Q: The target is the heavy metal transport/detoxification protein from Pedosphaera parvula, possibly just one domain of it: MLGTEDDMDKKNIANLSPEERLLETHVIEIDGMTCDSCVNIINDALQAVDGVKEVRVDRPNRRVHVTYDSSKTNIPALHDVLLDHGYRPTIFAEPAR

The binder is a nanobody, numbered sequentially along its chain, that starts as: QVQLQESGGGLVQAGGSLRLSCTVSGRVFSNDLIGWFRQAAGKGREFVAAMFWGSSYSYHTDSVKGRFTISKDSAKNTMYLQMNSLKPEDTAVYYCAHARLQGTYLGEEDVYNWGQGTQVTVSS

Co-folded model of the target and the binder:
């Protein structure tokens, strides 16, 4: 029988609450993360989005790791919040070093 | 499954312009991208430009930034790639692609499915 697109078969999912099963972690590379205060601005802006559970800003690598509830928000919405605060998400044609 | 149909390729002189079209049918999820890859002779397919289907923000590889513009017409379910200031180095088969961003880059391994491709040839 053909499988589903659902992640319910993954071993780690079996012990998660319903809310935890919808959590996704995404890494966003950001152009414009050039100041020491950027960490707090980015963290606070993303934490204010309904559905965001955890934010970790990696300033040396100009990245932010966001864990979010995929039923409440999505990657484009997180990108729009960053853009509104002057931080531009980027996508590369090749892996960054 | 998302279906993709490209059109608009052709032969153009260096410095010229072309507009590619990609008609999209089927369901595109919020976290998925529709965009363009290109394949020059003897090379792999490389990312050119993309958008999330529900967003107006676009992503471009550095070599085309400022020259190519990706846009969409939601009423027609069509994505466009406006290519200006074309160079011989832009000669390739251009593919519309449905992809998911897994990290900070987009490679051909991230593509769920491809259109048939359209040839763009830029003469010097």
């Amino acid at each position: 029988m053909l499988g589903t697109e659902d992640d319910m078969d993954k071993k780690n999912i079996a012990n998660l609450s319903p809310e935890e099963r919808l959590l996704e972690t995404h890494v966003i590379e950001i152009d414009g993360m050039t100041c020491d205060s950027c960490v707090n601005i980015i963290n606070d802006a993303l934490q204010a989005v309904d559905g965001v559970k955890e934010v970790r800003v990696d300033r040396p690598n100009r990245r932010v790791h966001v864990t979010y509830d995929s039923s409440k928000t999505n990657i484009p919405a997180l990108h729009d919040v960053l853009l509104d605060h002057g931080y531009r998400p980027t996508i590369f044609a090749e892996p960054a070093r | 499954q998302v279906q993709l149909q490209e059109s608009g390729g052709g032969l153009v002189q260096a410095g010229g312009s072309l507009r590619l079209s990609c008609t999209v049918s089927g369901r595109v999820f919020s976290n998925d991208l529709i965009g363009w890859f290109r394949q020059a002779a003897g090379k792999g397919r490389e990312f050119v430009a993309a958008m999330f289907w529900g967003s107006s923000y676009s992503y471009h590889t550095d070599s085309v930034k400022g020259r190519f513009t990706i846009s969409k017409d939601s009423a027609k379910n069509t994505m466009y790639l406006q290519m200006n200031s074309l160079k011989p180095e832009d000669t390739a088969v251009y593919y519309c692609a449905h992809a998911r961003l897994q990290g900070t880059y987009l490679g051909e391994e991230d593509v769920y499915n491809w259109g048939q491709g359209t040839q763009v040839t830029v003469s010097s």

Where does it sit?

A: On a target surface that includes a helix carrying Ile75, Pro76, His79 and Leu83, strands carrying His26, Val27, Glu29, Arg63 and Tyr68, and a loop from Arg88 to Glu94. All structures and outcomes here are model predictions, and experiments might show something different.

Q: The first candidate combines Leu33Glu, Tyr57Phe and Leu101Phe. The binder's Leu33 grazes the target's Ile91, Tyr57 rests on Leu83 and Arg88, and Leu101 on His26 and Ile91. How does its predicted binding stack up against the starting design?

A: Far behind, with no reliable pose. A charge and a bulkier ring near hydrophobic Ile91 could both be costly, but no mutation can be singled out.

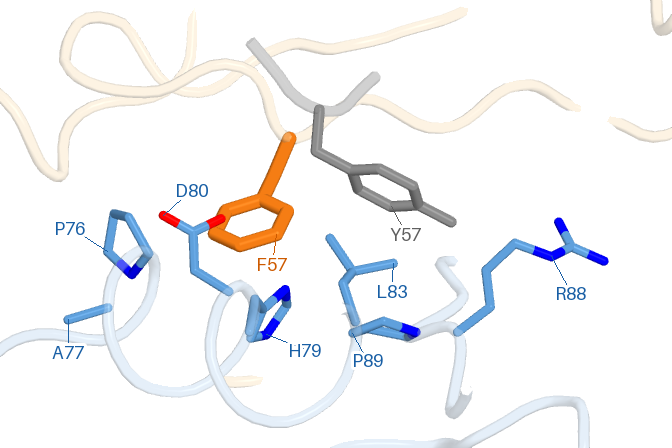
Tyr57Phe laid onto the earlier pose near the target's Leu83 and Arg88, with the old side chain gray, the new one orange and target residues blue. The close-ups each come from a single predicted structure, whose polar contacts are dashed; the discussion ignores those that don't recur across predictions.

Q: The binder's Tyr59, in CDR2, hydrogen-bonds to the target's His79 and packs against it, Pro89 and Ile91. Does Tyr59Leu make a better predicted binder?

A: No, a worse one. Leucine keeps only the Ile91 contact, probably because it lacks tyrosine's reach and hydroxyl.

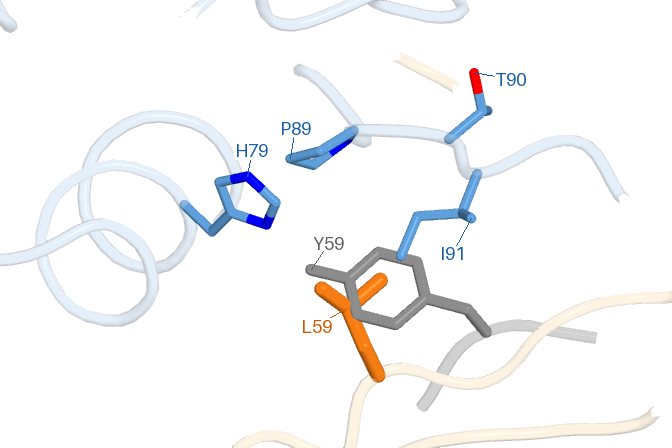
Tyr59Leu beside the target's His79, Pro89 and Ile91.

Q: The binder's Phe52, also in CDR2, lies against Ile75, Pro76 and His79 on the target helix. Briefly: Phe52Pro and predicted binding?

A: Impairs it severely. No convincing pose emerges. Proline offers much less surface to cover the helix and may also distort the binder's backbone.

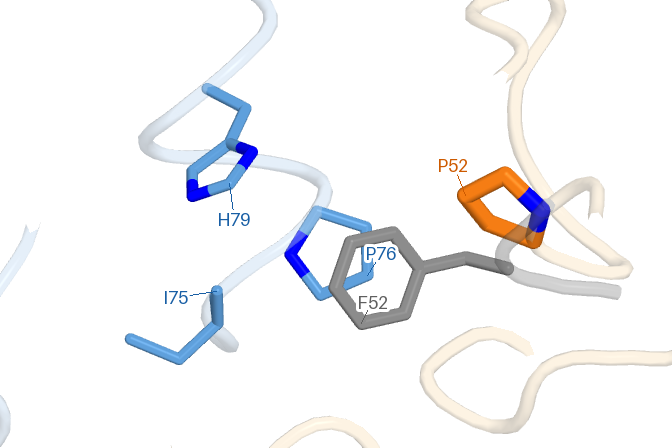
Phe52Pro by the target's Ile75, Pro76 and His79.

Q: Take Ser30Phe, Phe52Trp and Gly103Ser together. The binder's Ser30 touches the target's Asn74, Phe52 covers the helix, and Gly103 brushes His26 and Val27. Claim: this candidate and the running best are predicted to bind about equally. True or false?

A: False; it is predicted to bind far worse, and its placement is uncertain. All three residues grow, so crowding is plausible, though where is unclear.

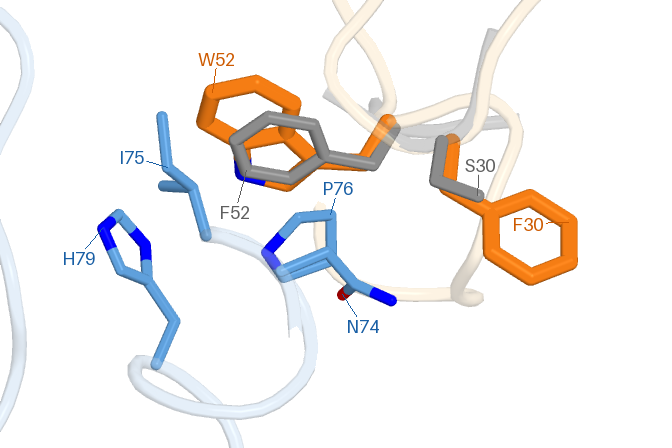
Phe52Trp and Ser30Phe near the target's Asn74, Ile75, Pro76 and His79.

Q: The binder's Asn31, in CDR1, hydrogen-bonds to the target's Tyr68 and the backbone of Ile75. Tyr59 holds His79, and Gly103 skims His26 and Val27. Would you expect Asn31Ser, Tyr59Thr and Gly103Pro together to help engagement?

A: No, they should hinder it greatly. There is no dependable pose. Shorter side chains may miss those hydrogen bonds, and proline may strain CDR3; these effects cannot be separated.

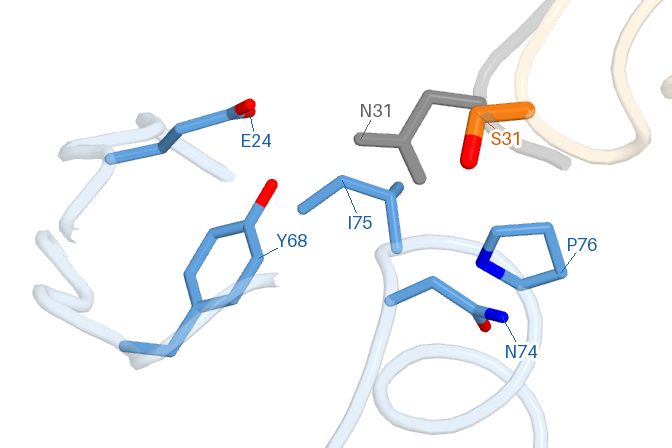
Asn31Ser near the target's Tyr68 and Ile75.

Q: Next come Phe52His, Gln102Asn and Gly103Tyr. The binder's Phe52 sits on the helix, while Gln102 and Gly103 lightly touch the target's His26. Does this set tend to improve or spoil predicted binding?

A: It spoils it badly, leaving the pose unresolved. Histidine is more polar than phenylalanine, and tyrosine needs far more room than glycine, but the cause remains open.

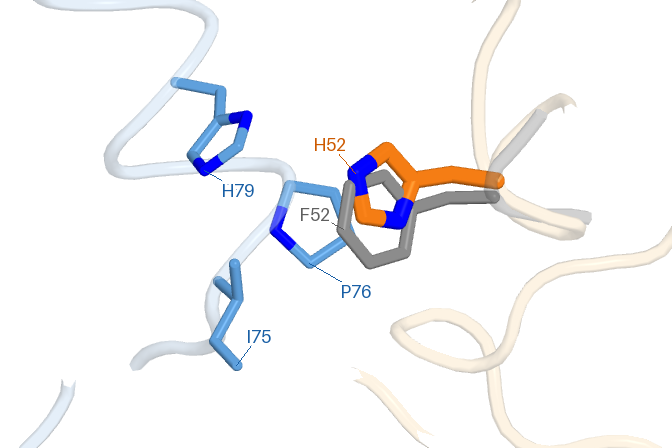
Phe52His laid onto the earlier pose beside the target's Ile75, Pro76 and His79.

Q: Phe52Ile alone replaces the binder's ring over Ile75, Pro76 and His79 with a branched hydrophobic group. How does it compare with the running best in predicted binding?

A: Far behind, without a credible pose. Hydrophobicity alone seems insufficient here; the size and flat shape of phenylalanine probably matter.

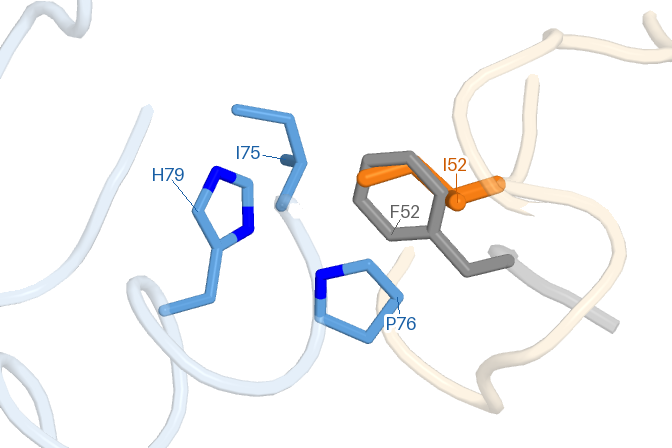
Phe52Ile next to the target's Ile75, Pro76 and His79.

Q: The binder's Gly54, in CDR2, has no steady contact with the target. Does Gly54Ser make a better predicted binder?

A: Yes, it does, and this becomes the running best. Serine only grazes the target's Pro76, which hardly explains the gain. It might steady the loop, being less flexible than glycine.

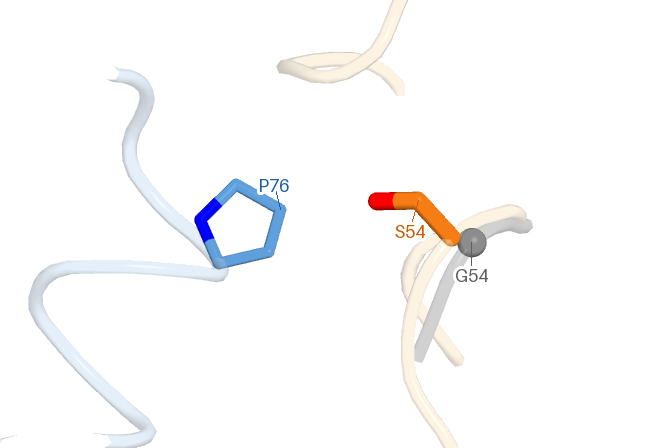
Gly54Ser near the target's Pro76.

Q: On that new base, consider Leu33Ile, Ser55Thr and Leu106Ala. The binder's Leu33 brushes the target's Ile91, Ser55 brushes Pro76 and Asp80, and Leu106 makes a backbone hydrogen bond with Phe92. Briefly: this trio and predicted binding?

A: Impairs it heavily, with no trustworthy pose. Alanine can still make backbone bonds, so the old contacts offer no clear explanation.

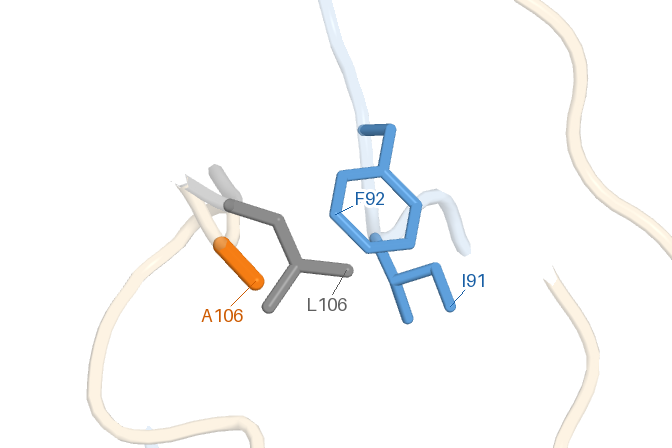
Leu106Ala beside the target's Ile91 and Phe92.

Q: The binder's Thr104, in CDR3, packs against the target's Val27 and Glu29 and bonds backbone to backbone with Phe92. Claim: Thr104Arg leaves predicted binding about equal to the running best. True or false?

A: False; it is predicted to bind worse. Arginine keeps the backbone bond and forms a salt bridge with Glu29, but loses Val27 and approaches the target's positive Arg63. Those costs apparently outweigh the bridge and some new hydrogen bonds elsewhere.

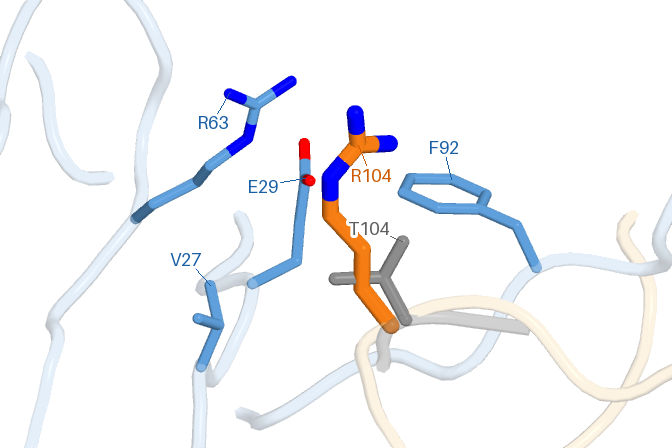
Thr104Arg among the target's Val27, Glu29, Arg63 and Phe92.

Q: In the running best, the binder's Tyr57 touches the target's Leu83, Tyr59 spans His79 and Pro89 to Ile91, and Tyr105 lies on Phe92, Glu94 and Pro95. Would you expect Tyr57Ser, Tyr59Arg and Tyr105Phe together to help engagement?

A: No, they should hinder it. Ser57 merely skims Asp80, Arg59 moves to Leu83, and Phe105 rests on Phe92 and Ala93. Losing Tyr59's contacts is a plausible cause, given Tyr59Leu, but it is not isolated.

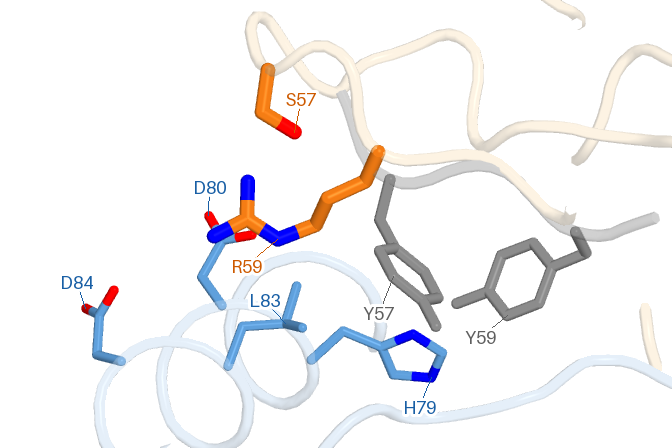
Tyr59Arg and Tyr57Ser near the target's His79, Asp80 and Leu83, with the old binder laid onto the new pose.

Q: Thr104Val swaps the binder's hydroxyl for a methyl where it meets Val27 and Glu29. Does that tend to improve or spoil predicted binding?

A: It seems to do neither, so the running best stays. Valine keeps threonine's contacts and adds packing on Arg63 and Phe92, while the binder's Leu106 gains a backbone bond with Glu94. The hydroxyl appears dispensable if the shape is preserved.

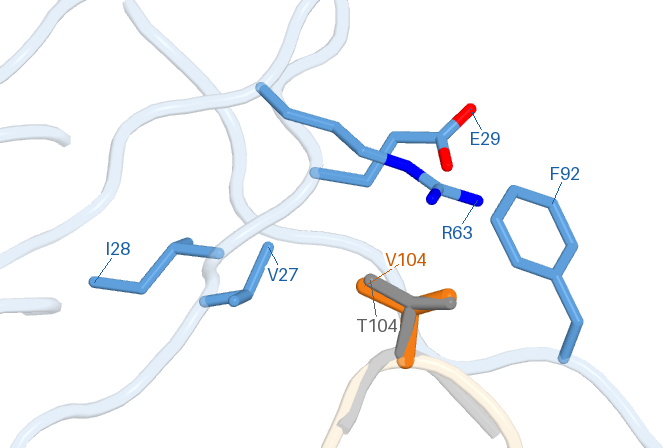
Thr104Val against the target's Val27, Glu29, Arg63 and Phe92.

Q: Now Ser30Thr, Thr104Gln and Tyr105Met. The binder's Ser30 meets the target's Asn74, Thr104 meets Val27 and Glu29, and Tyr105 covers Phe92, Glu94 and Pro95. How does predicted binding stack up against the running best?

A: Far behind. Thr30 adds Pro76, but Gln104 loses Val27, Met105 keeps only Glu94, and the binder's Phe47 leaves Ile91. Reduced hydrophobic packing may be responsible, despite new backbone-directed bonds elsewhere, though no one mutation can be blamed.

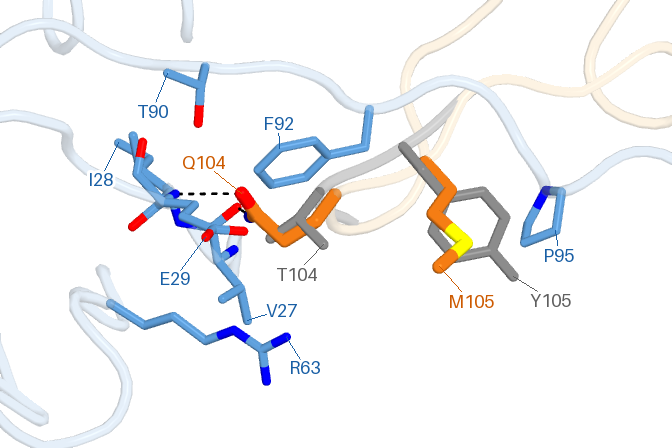
Thr104Gln and Tyr105Met near the target's Val27, Glu29, Phe92 and Pro95.

Q: Thr104Glu puts an acid where the binder's threonine touches Val27 and Glu29. Does it make a better predicted binder?

A: No, a much worse one. Glutamate forms a salt bridge with Arg63 but sits near Glu29 and loses Val27. This mirrors arginine: the target has opposite charges side by side, so either charge likely meets repulsion.

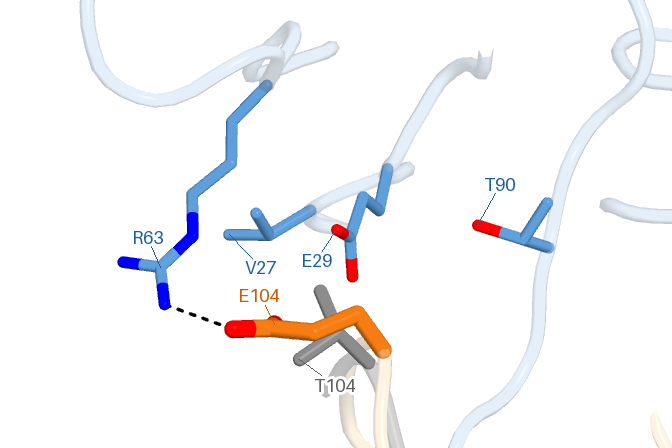
Thr104Glu by the target's Val27, Glu29 and Arg63.

Q: The binder's Ser30, in CDR1, rests against the target's Asn74. Briefly: Ser30Leu and predicted binding?

A: Impairs it. Leucine still touches just Asn74, so the contacts reveal little. A larger, oily side chain may simply suit this polar spot poorly.

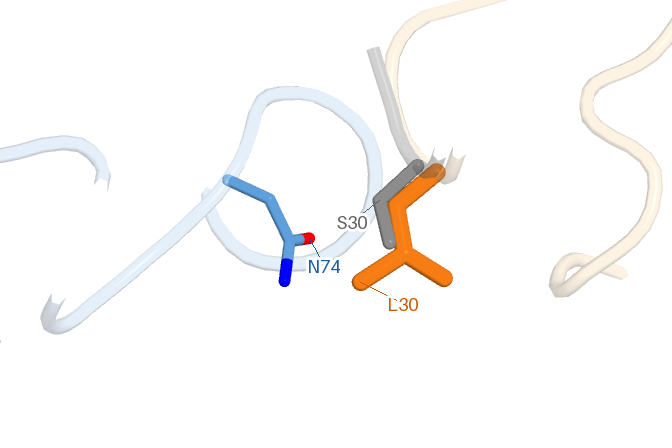
Ser30Leu beside the target's Asn74.

Q: The binder's Tyr57 leans on the target's Leu83. Claim: the Tyr57Ile candidate and the running best are predicted to bind about equally. True or false?

A: True, about equally, and it is not kept. Isoleucine contacts Pro76, His79, Asp80 and Leu83. This position apparently needs no ring, yet touching more residues brings no clear gain.

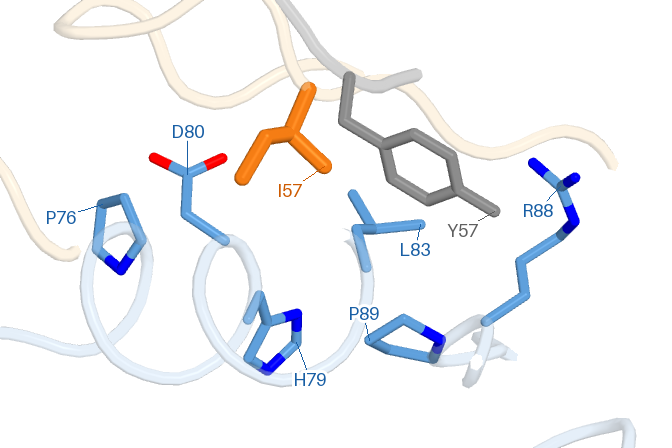
Tyr57Ile along the target's Pro76, His79, Asp80 and Leu83.

Q: Combine Ser55Gly, Tyr57Ile and Thr104Val. The binder's Ser55 grazes the target's Pro76 and Asp80, Tyr57 touches Leu83, and Thr104 touches Val27 and Glu29. Would you expect these to help engagement?

A: Yes, they should help, and this becomes the running best. Gly55 brushes Pro76, Ile57 packs on His79, Leu83 and Pro89, and Val104 adds Arg63 and Phe92. The binder's Ser58 and Leu106 gain hydrogen bonds through their backbones to Arg88 and Glu94, although its Glu109 nears the like-charged Glu94. Glycine may let CDR2 settle differently, but it is never tried alone, so the credit belongs to the combination.

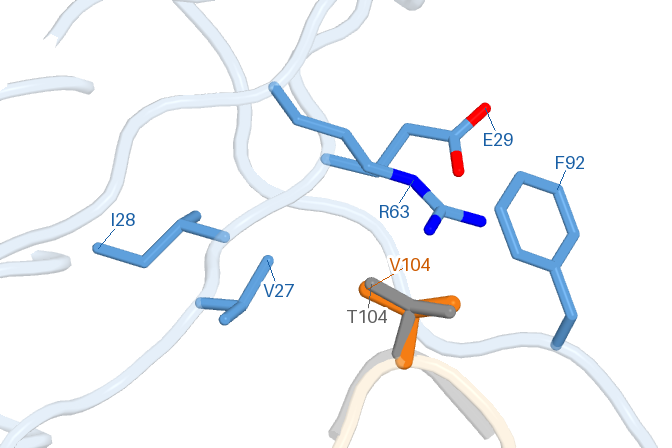
Thr104Val with the target's Val27, Glu29, Arg63 and Phe92.

Q: Which design is best overall?

A: That one, carrying Gly54Ser, Ser55Gly, Tyr57Ile and Thr104Val: QVQLQESGGGLVQAGGSLRLSCTVSGRVFSNDLIGWFRQAAGKGREFVAAMFWSGSISYHTDSVKGRFTISKDSAKNTMYLQMNSLKPEDTAVYYCAHARLQGVYLGEEDVYNWGQGTQVTVSS

It is predicted to bind far better than the starting design, with a confidently modelled interface.

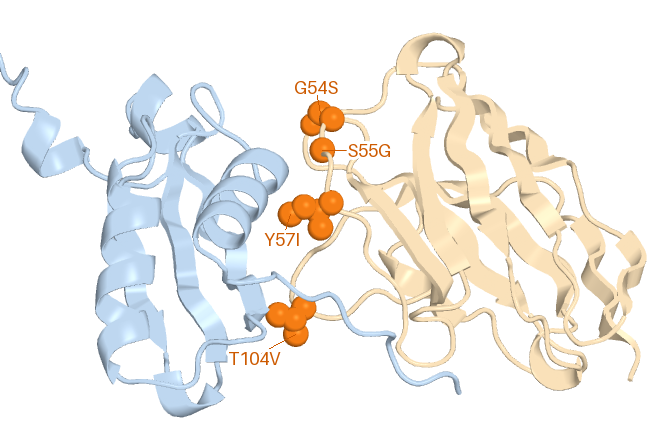
The whole final complex, target pale blue and binder pale orange, with side chains that differ from the start as orange spheres.

Q: What does this target want from a binder?

A: The predictions favor two aromatic anchors in the binder: Phe52 over the target's Ile75, Pro76 and His79, and Tyr59 hydrogen-bonding to His79 while covering Pro89 to Ile91. In CDR3, they favor a compact, uncharged, branched residue at 104, with the backbones of 104 and 106 pairing with the target's Phe92.

The best design also keeps Asn31's hydrogen bonds and the packing of Phe47, Leu101 and Tyr105, though none is tested alone. Binder position 57 accepts tyrosine or isoleucine. Serine is favored at 54, and glycine at 55 when accompanied by Ile57 and Val104.

The predictions argue against giving up either aromatic anchor, placing leucine at binder position 30, or putting either charge at 104, where a salt bridge to the target's Glu29 or Arg63 comes with a like charge next door.